Q: The target is a bacterial SDR family oxidoreductase.

Target sequence: MERRLEGKKALVYGGGTGIGFAIAQALAQEGASVFLSGRRKNVLDEAVAQLSNFGKAGSAPGDASRKEDVRRVTAAAYEFLGGLDTLVMSAGAAGRTSIFDTEPEEFQRIMDHTLMPAFLSVRYAASHLLAAGKASVIIISSTFGLIGRAERVAYCGAKAGVIGMVKSMALDFAPHNVRVNAMCPGYVETPLSLEVAKAEADPEAAIQAKRLMHPIPRAGKLEEMGELAVYLASDLSAFMTGQAIAIDGGYSSR

Starting minibinder sequence: GLFTEEQVLEVLETDLGNFVTDDAVDESFESLIAALEKRYPELDTEASAELIRKVFVKWMASR

In silico complex, binder last:
């Protein structure tokens, strides 16, 4: 079978760790050239070293909440890739925030690091995405963009806001053969999240609690996130746009 | 320079207590790094990466 993304040129924000790296790796394994961004240069350098085993990979550090960083990263990605037809936004911030005790500054920080990057990354890539002739934008929301959770007022707001923006951007882009979709993961096990669970007083109970969140009683896997992203980046999903796609073991269906 | 455990804990306790959560651990860690760089711009988060990670993991696990 031919690689599904041969010739694709992908910019991946948050691509150095976690879900973002898993997506970048899956895209590269399928033939895409990849360009990563994130705040920490050494993390990006290590990620690029791994991805270079599959093909062309590069990076530039940047804070996706800052307009000037997004402009610089976008320009660097375009120059490195020789074009830009795939954009993945996986950067975000989280917080345990109840309506009773969340200060407006805390609320604003979550918006600035979750919702604003989704807007800025697409806004400053738009001319390149249009020039590509066909393109795909994938923004990582959450199950908590689809349903609520107590003590998550800012996070739920930001992740739901991402979904609202995806719908609007998809309609703006549809005449131009640029698709825009959100992925909405449930709890996904990463090396860091597993390390935290293993450091708890009862590691087996901590791990089991995360598995039991989902009707399919396990954590999502990083490779499952990557595989969905490959499908959404590929021409096989050409009729999908404006969607908020749950990959959450059934969590949001209850 | 290098971070001390006390400096990392200070930021976790005072600046970020509400910005970290066990259902978004990786995003929470990135928030910690950003806050450390803002509070202590003269210190090196890359050189202190192992210490910062260990303090974060222990702090998250004890909540």
């Amino acid at each position: 079978m031919e690689r599904r993304l041969e010739g694709k040129k992908a910019l991946v924000y948050g691509g150095g760790t976690g879900i973002g790296f898993a997506i970048a790796q899956a895209l590269a394994q399928e033939g895409a050239s990849v360009f990563l961004s994130g705040r920490r240069k050494n993390v990006l350098d290590e990620a690029v070293a791994q991805l270079s085993n599959f093909g062309k990979a590069g990076s530039a550090p940047g804070d996706a909440s800052r307009k000037e960083d997004v402009r610089r990263v976008t320009a660097a990605a375009y120059e490195f890739l020789g074009g830009l037809d795939t954009l993945v936004m996986s950067a975000g911030a989280a917080g345990r925030t109840s309506i009773f005790d969340t200060e407006p500054e805390e609320f604003q920080r979550i918006m600035d690091h979750t919702l604003m990057p989704a807007f800025l990354s697409v806004r400053y890539a738009a001319s390149h995405l249009l020039a590509a002739g066909k393109a795909s934008v994938i923004i990582i929301s959450s199950t908590f963009g689809l349903i609520g959770r107590a003590e998550r007022v800012a996070y739920c707001g930001a992740k739901a806001g991402v979904i609202g923006m995806v719908k609007s951007m998809a309609l703006d882009f549809a005449p131009h053969n640029v698709r825009v979709n959100a992925m909405c993961p449930g709890y996904v096990e990463t090396p860091l999240s597993l390390e935290v669970a293993k450091a708890e007083a009862d590691p087996e109970a901590a791990i089991q609690a995360k598995r039991l969140m989902h009707p399919i009683p396990r954590a999502g896997k990083l490779e499952e996130m990557g595989e969905l992203a490959v499908y959404l980046a590929s021409d096989l999903s050409a009729f999908m746009t404006g969607q908020a796609i749950a990959i959450d073991g059934g969590y949001s269906s209850r | 320079g290098l971070f001390t455990e006390e400096q990392v804990l200070e930021v976790l306790e005072t600046d970020l207590g509400n910005f970290v959560t066990d259902d978004a651990v990786d995003e929470s860690f990135e928030s910690l790094i950003a806050a450390l760089e803002k509070r202590y711009p003269e210190l090196d988060t890359e050189a202190s990466a192992e210490l910062i990670r260990k303090v974060f993991v222990k702090w998250m696990a004890s909540r």

A: None of these binders has been made or assayed; all structures and binding effects are predictions.

Q: Is binding to the target diminished in the V25A/A34E/R53K variant?

A: No, predicted binding is about the same, so the starting design remains the reference, the design on which each variant is built and judged. In binder helix 2, A25 still touches target L192 and S193, while E34 gains a salt bridge to target R109 and a hydrogen bond to H113. In helix 3, K53 preserves the charge pairing with target E195. The added contacts bring no net benefit.

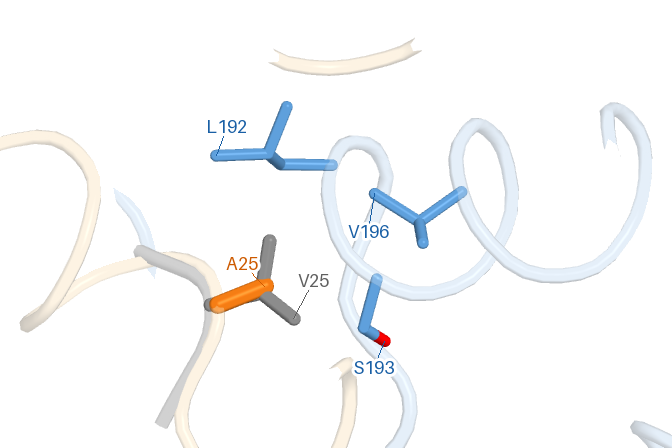
V25A beside target L192, S193 and V196, with the old side chain gray, the new one orange and target residues blue. The close-ups each come from a single predicted structure, whose polar contacts are dashed; a bond that most other predictions lack is treated as absent in the text.

Q: If we introduce F19N, should we expect the binder to improve?

A: Yes, improvement is expected, and F19N is carried forward. In this binder loop, phenylalanine lies against target E106, R109 and I110. Asparagine touches only E106 but hydrogen-bonds to it, so a small polar group may suit this charged patch better than an aromatic ring.

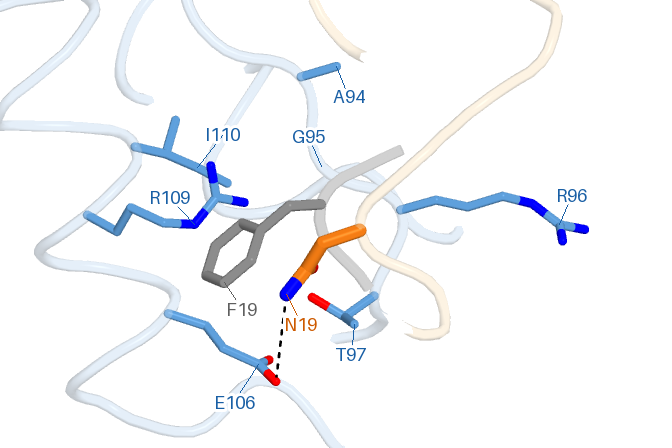
F19N near target E106, R109 and I110.

Q: Is this binder improved by E27M/S31V?

A: It appears not; predicted binding hardly changes, and the reference stays. In helix 2, M27 keeps glutamate's place against target G92, A93 and A94 but gives up the hydrogen bond to Y155 and the salt bridge to K159. V31 loses serine's hydrogen bond to target R109. These polar links seem dispensable here, perhaps because they barely repay the cost of shedding water.

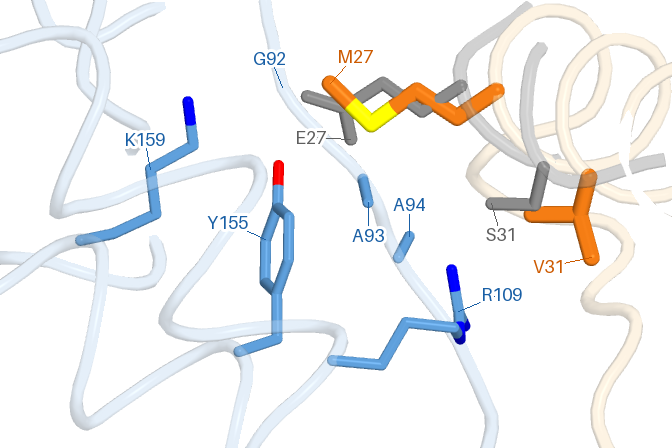
E27M/S31V among target A93, A94, R109, Y155 and K159.

Q: Is binding diminished in the F29N/F56I variant?

A: Yes, it is predicted to weaken, and neither edit is kept. Binder F29 in helix 2 and F56 in helix 3 rest against target L192. N29 retains that contact but loses target R40, while I56 makes no lasting contact. The rings probably cover the hydrophobic leucine better, though the edits' effects cannot be separated.

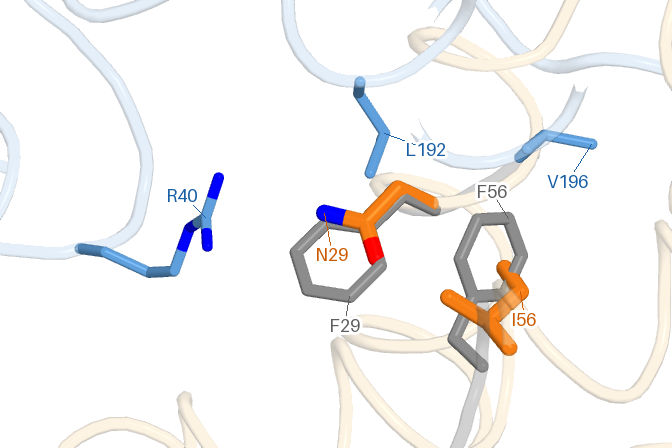
F29N/F56I with target R40, L192 and V196.

Q: Should we expect an improvement from D23V/R53W/M60Y?

A: No, expect a decline, leaving the reference as it is. At binder loop position 23, salt bridges to target R149 and R152 give way to nonpolar contact with F144, Y187 and M213. In helix 3, W53 touches target L192 and E195 without arginine's salt bridge, and Y60 meets target V196 as methionine does. Lost charge pairing is a plausible cause.

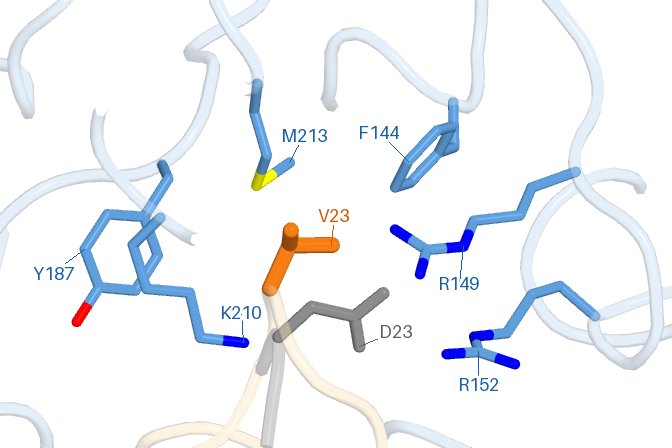
D23V near target F144, R149, R152, Y187 and M213.

Q: Is the binder improved by N19T/D23Y/I33E?

A: It appears not; modelled binding worsens, and the variant is set aside. Binder T19 trades the hydrogen bond to target E106 for a backbone one to R96. Y23 touches target F144 but abandons R149 and R152. In helix 2, E33 gains a salt bridge to target R40 as binder E30 loses its own. Removing the charge at 23 is again a suspect, though it is not isolated.

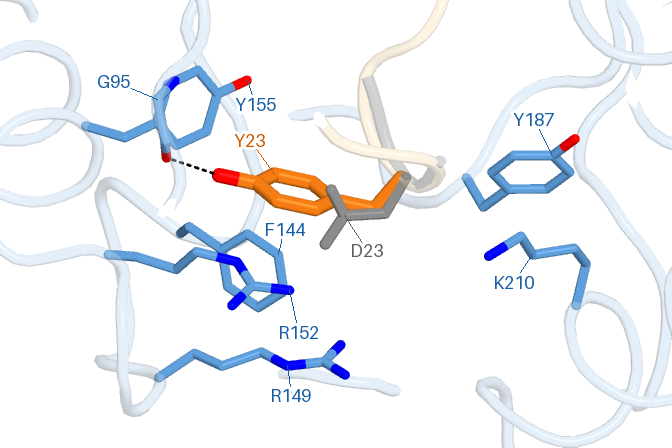
D23Y near target F144, R149 and R152.

Q: Does D26Y diminish binding?

A: Yes, the predicted loss is large, so D26 stays. This helix 2 aspartate hydrogen-bonds to target T190 and nestles against T190 and L192. Tyrosine gives up these contacts and touches target T17 instead, suggesting that the site needs a compact polar side chain.

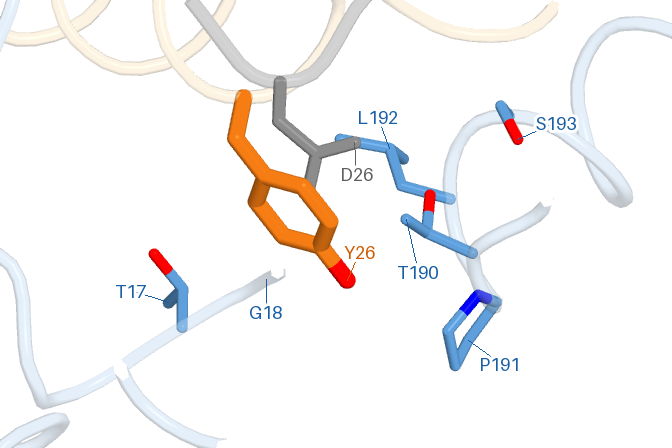
D26Y with target T17, T190 and L192.

Q: If we introduce N19L/S31D, should the binder improve?

A: Yes, improvement is expected, and this becomes the reference. Binder L19 still touches target E106, exchanging the hydrogen bond there for a backbone one to R96, while binder N18 loses its own to R96. D31 turns serine's hydrogen bond with target R109 into a salt bridge. That charge match could explain the gain, but the credit belongs to the pair.

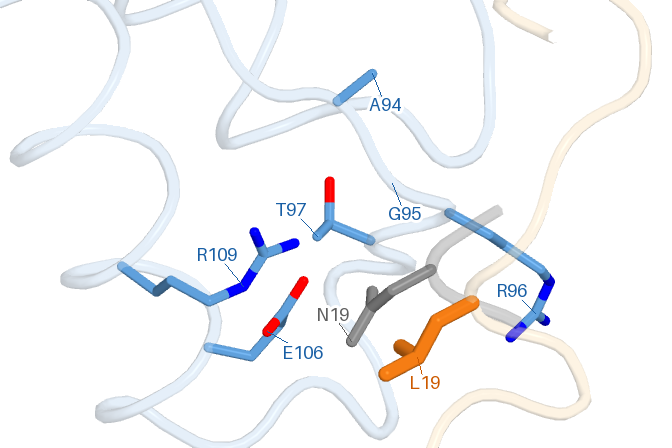
N19L beside target R96, E106 and R109.

Q: Is this binder improved by A34W/E46N/M60W?

A: It appears not; computed binding is far worse, and the reference holds. Binder A34 only grazes target R39, whereas W34 lies against R39, D63 and H113. The binder's loop residue N46 still meets target N42, and W60 still meets target V196. The contacts do not explain the drop, although the tryptophans may be hard to accommodate.

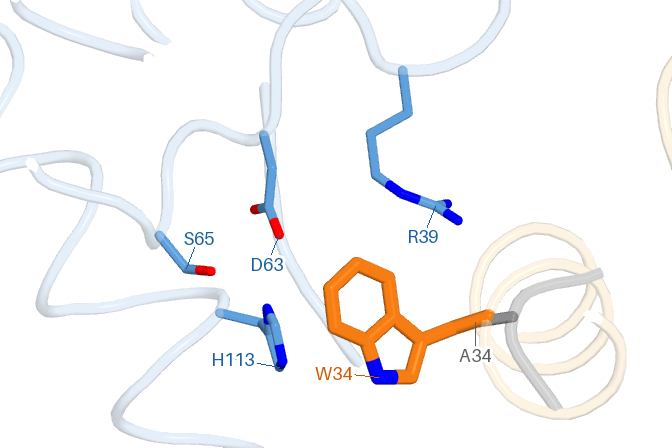
A34W among target R39, D63 and H113.

Q: Is binding diminished in the R53Q variant?

A: No, it is predicted to be about the same, and the reference keeps R53. Glutamine stays against target L192 and replaces the salt bridge to E195 with a hydrogen bond. A positive charge therefore seems optional at binder position 53.

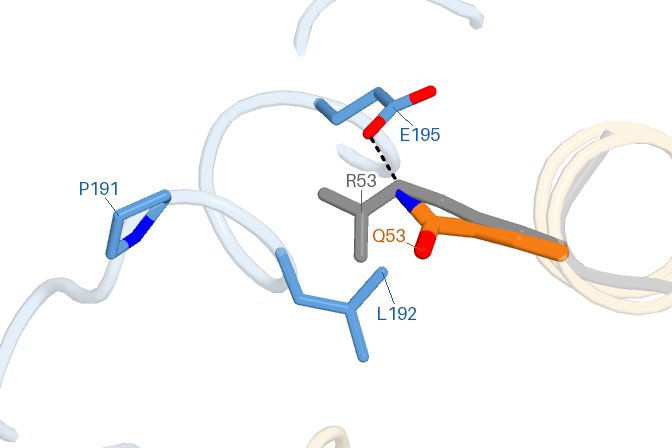
R53Q beside target P191, L192 and E195.

Q: Would we expect D26P to improve the binder?

A: No, expect a steep decline; the edit is not kept. Proline still touches target T190 but loses the hydrogen bond to it and the contact with L192. Its rigid ring and missing backbone NH may also disturb binder helix 2.

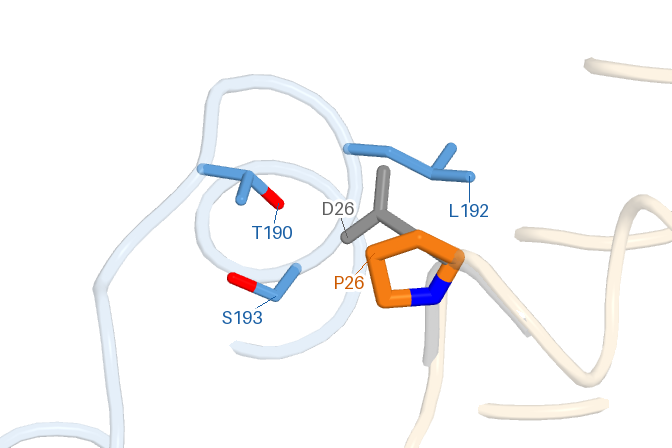
D26P with target T190, L192 and S193.

Q: Is the binder improved by D26N/E30L/M60L?

A: It appears not; predicted binding falls sharply, so the reference is unchanged. Binder N26 keeps aspartate's contacts, including the hydrogen bond to target T190, and L60 stays on target V196. In helix 2, L30 loses glutamate's salt bridges to target R39 and R40 and finds no stable partner. That is the most visible loss, but the charge at 26 could matter too.

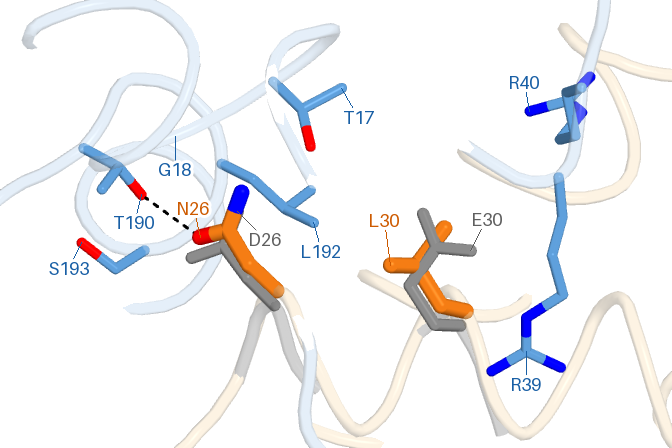
D26N/E30L with target R39, R40, T190 and L192.

Q: Is binding diminished by A34L/E46D/A61L?

A: Yes, greatly in the predictions, and none of the edits is kept. Binder L34 reaches target R39 and R40, D46 hydrogen-bonds to target N42, and L61 in helix 3 retains alanine's contacts with target A199 and E200. Elsewhere, new salt bridges form, but binder E37 loses its pairing with target R39, and the binder loop loses backbone hydrogen bonds to target R96 and K210. The added bulk may shift how the binder sits.

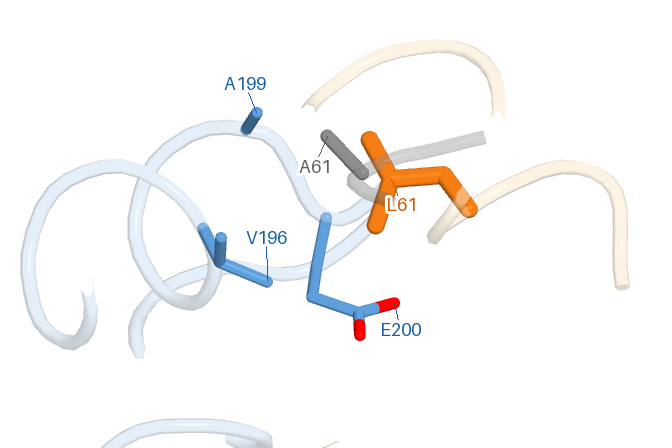
A61L near target V196, A199 and E200.

Q: If we introduce L19N/T21D/D22P, should we expect improvement?

A: Yes, stronger binding is expected, and these loop edits join the reference. Binder N19 keeps the backbone hydrogen bond to target R96 and moves from E106 to T97. D21 adds a salt bridge to target R152, which threonine only touches. P22 leans on target R96 and keeps the backbone hydrogen bond to K210, whose salt bridge passes to binder D23. Better-placed charge and a stiffer loop may both contribute.

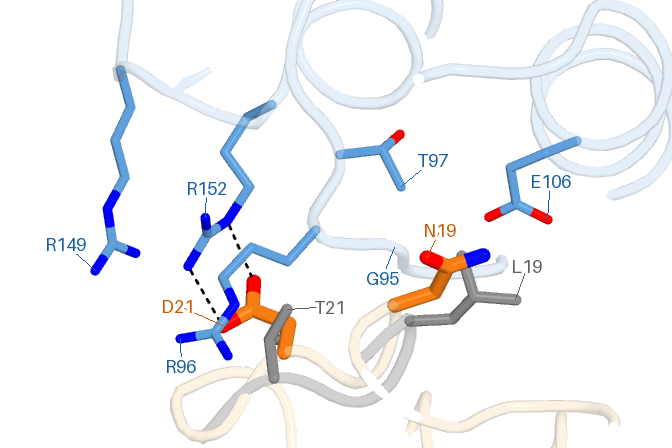
L19N/T21D near target R96, T97, E106 and R152.

Q: Is this binder improved by D23E/A61V?

A: It appears not; modelled binding worsens, and the reference stands. Binder E23 pairs with target R149 and R152 instead of R149 and K210, and reaches M213. V61 adds target V196 to alanine's contacts, while binder F29 loses target R40 and binder F56 loses target L192. A larger side chain may be nudging those rings away.

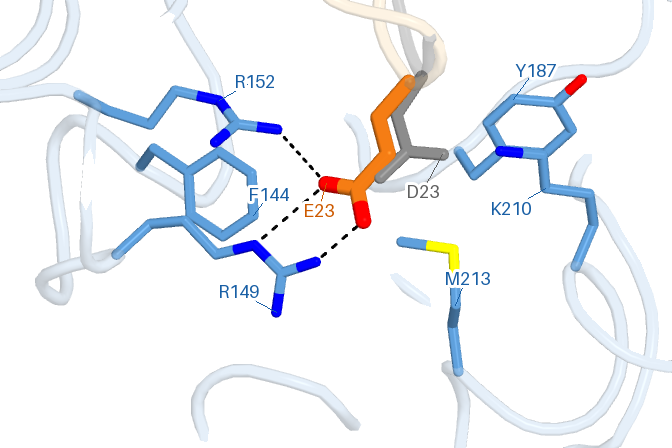
D23E among target R149, R152, K210 and M213.

Q: Is binding diminished by D23E alone?

A: No, predicted binding is essentially unchanged, and D23 stays. Glutamate makes the same switch of partners, and binder P22 loses its backbone hydrogen bond to target K210. Either acid seems to suit this basic patch, which points to A61V, alone or in combination, as the source of the preceding decline.

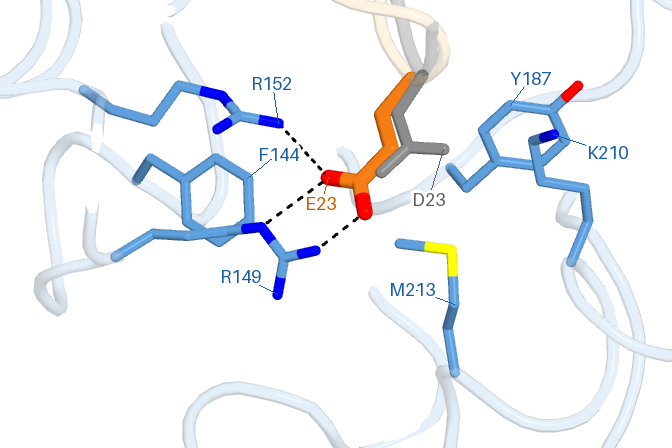
D23E with target F144, R149, R152, K210 and M213.

Q: Should we expect N19F/D31T/V57M to improve the binder?

A: No, expect a large decline; these edits are not kept. Binder F19 retains the backbone hydrogen bond to target R96 but shifts from T97 to E106. T31 still hydrogen-bonds to the backbone of target A94 but loses the A93 contact and the R109 salt bridge. In helix 3, M57 adds target L192 to valine's contacts with E195 and V196. Binder E30 also loses its bonds to target R39. The result fits the earlier preference for asparagine over phenylalanine at 19, though any of the edits may contribute.

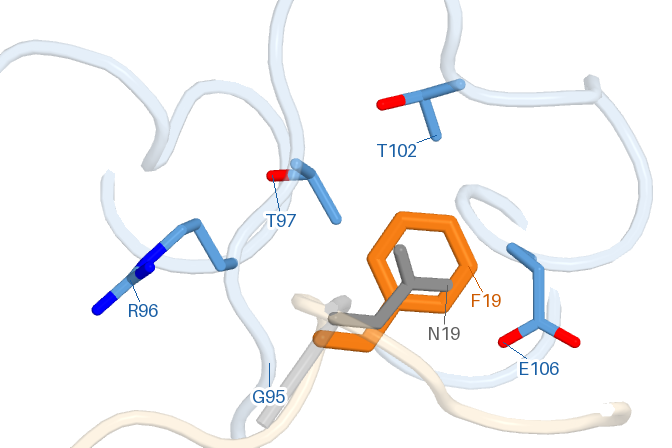
N19F beside target R96, T97 and E106.

Q: Which design comes out best overall?

A: The reference left by L19N/T21D/D22P. It differs from the start by F19N/T21D/D22P/S31D and is predicted to bind far better, with a confidently modelled interface.

Its sequence: GLFTEEQVLEVLETDLGNNVDPDAVDESFEDLIAALEKRYPELDTEASAELIRKVFVKWMASR

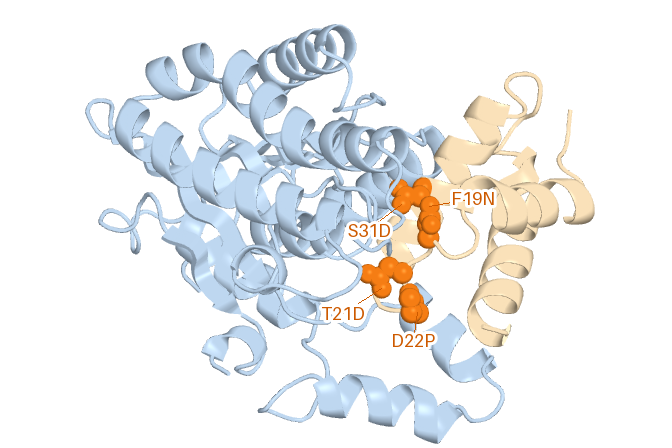
The whole final complex, with the target pale blue, the binder pale orange and side chains that differ from the start as orange spheres.

Q: What does this target want from a binder?

A: The predictions favor acidic side chains facing its basic residues: binder D21 at target R152, either acid at 23 near target R149, binder E30 at target R39 and R40, and binder D31 at target R109. Most of that support comes from combined edits. The clearest single preference is binder D26 against target T190 and L192, where tyrosine and proline each carry a large predicted cost.

In the binder loop, they favor asparagine over phenylalanine at 19, and proline at 22 alongside D21. They also favor keeping binder F29 and F56 around target L192, with binder V57 and M60 against target V196. Binder position 53 accepts glutamine, and positions 25 and 27 appear tolerant.

They argue against stripping the charge from binder position 23, 26, 30 or 31, and against larger hydrophobic residues at 34 and 61 or aromatic ones at 60. Variants carrying that extra bulk often gain contacts, yet are predicted to bind less well.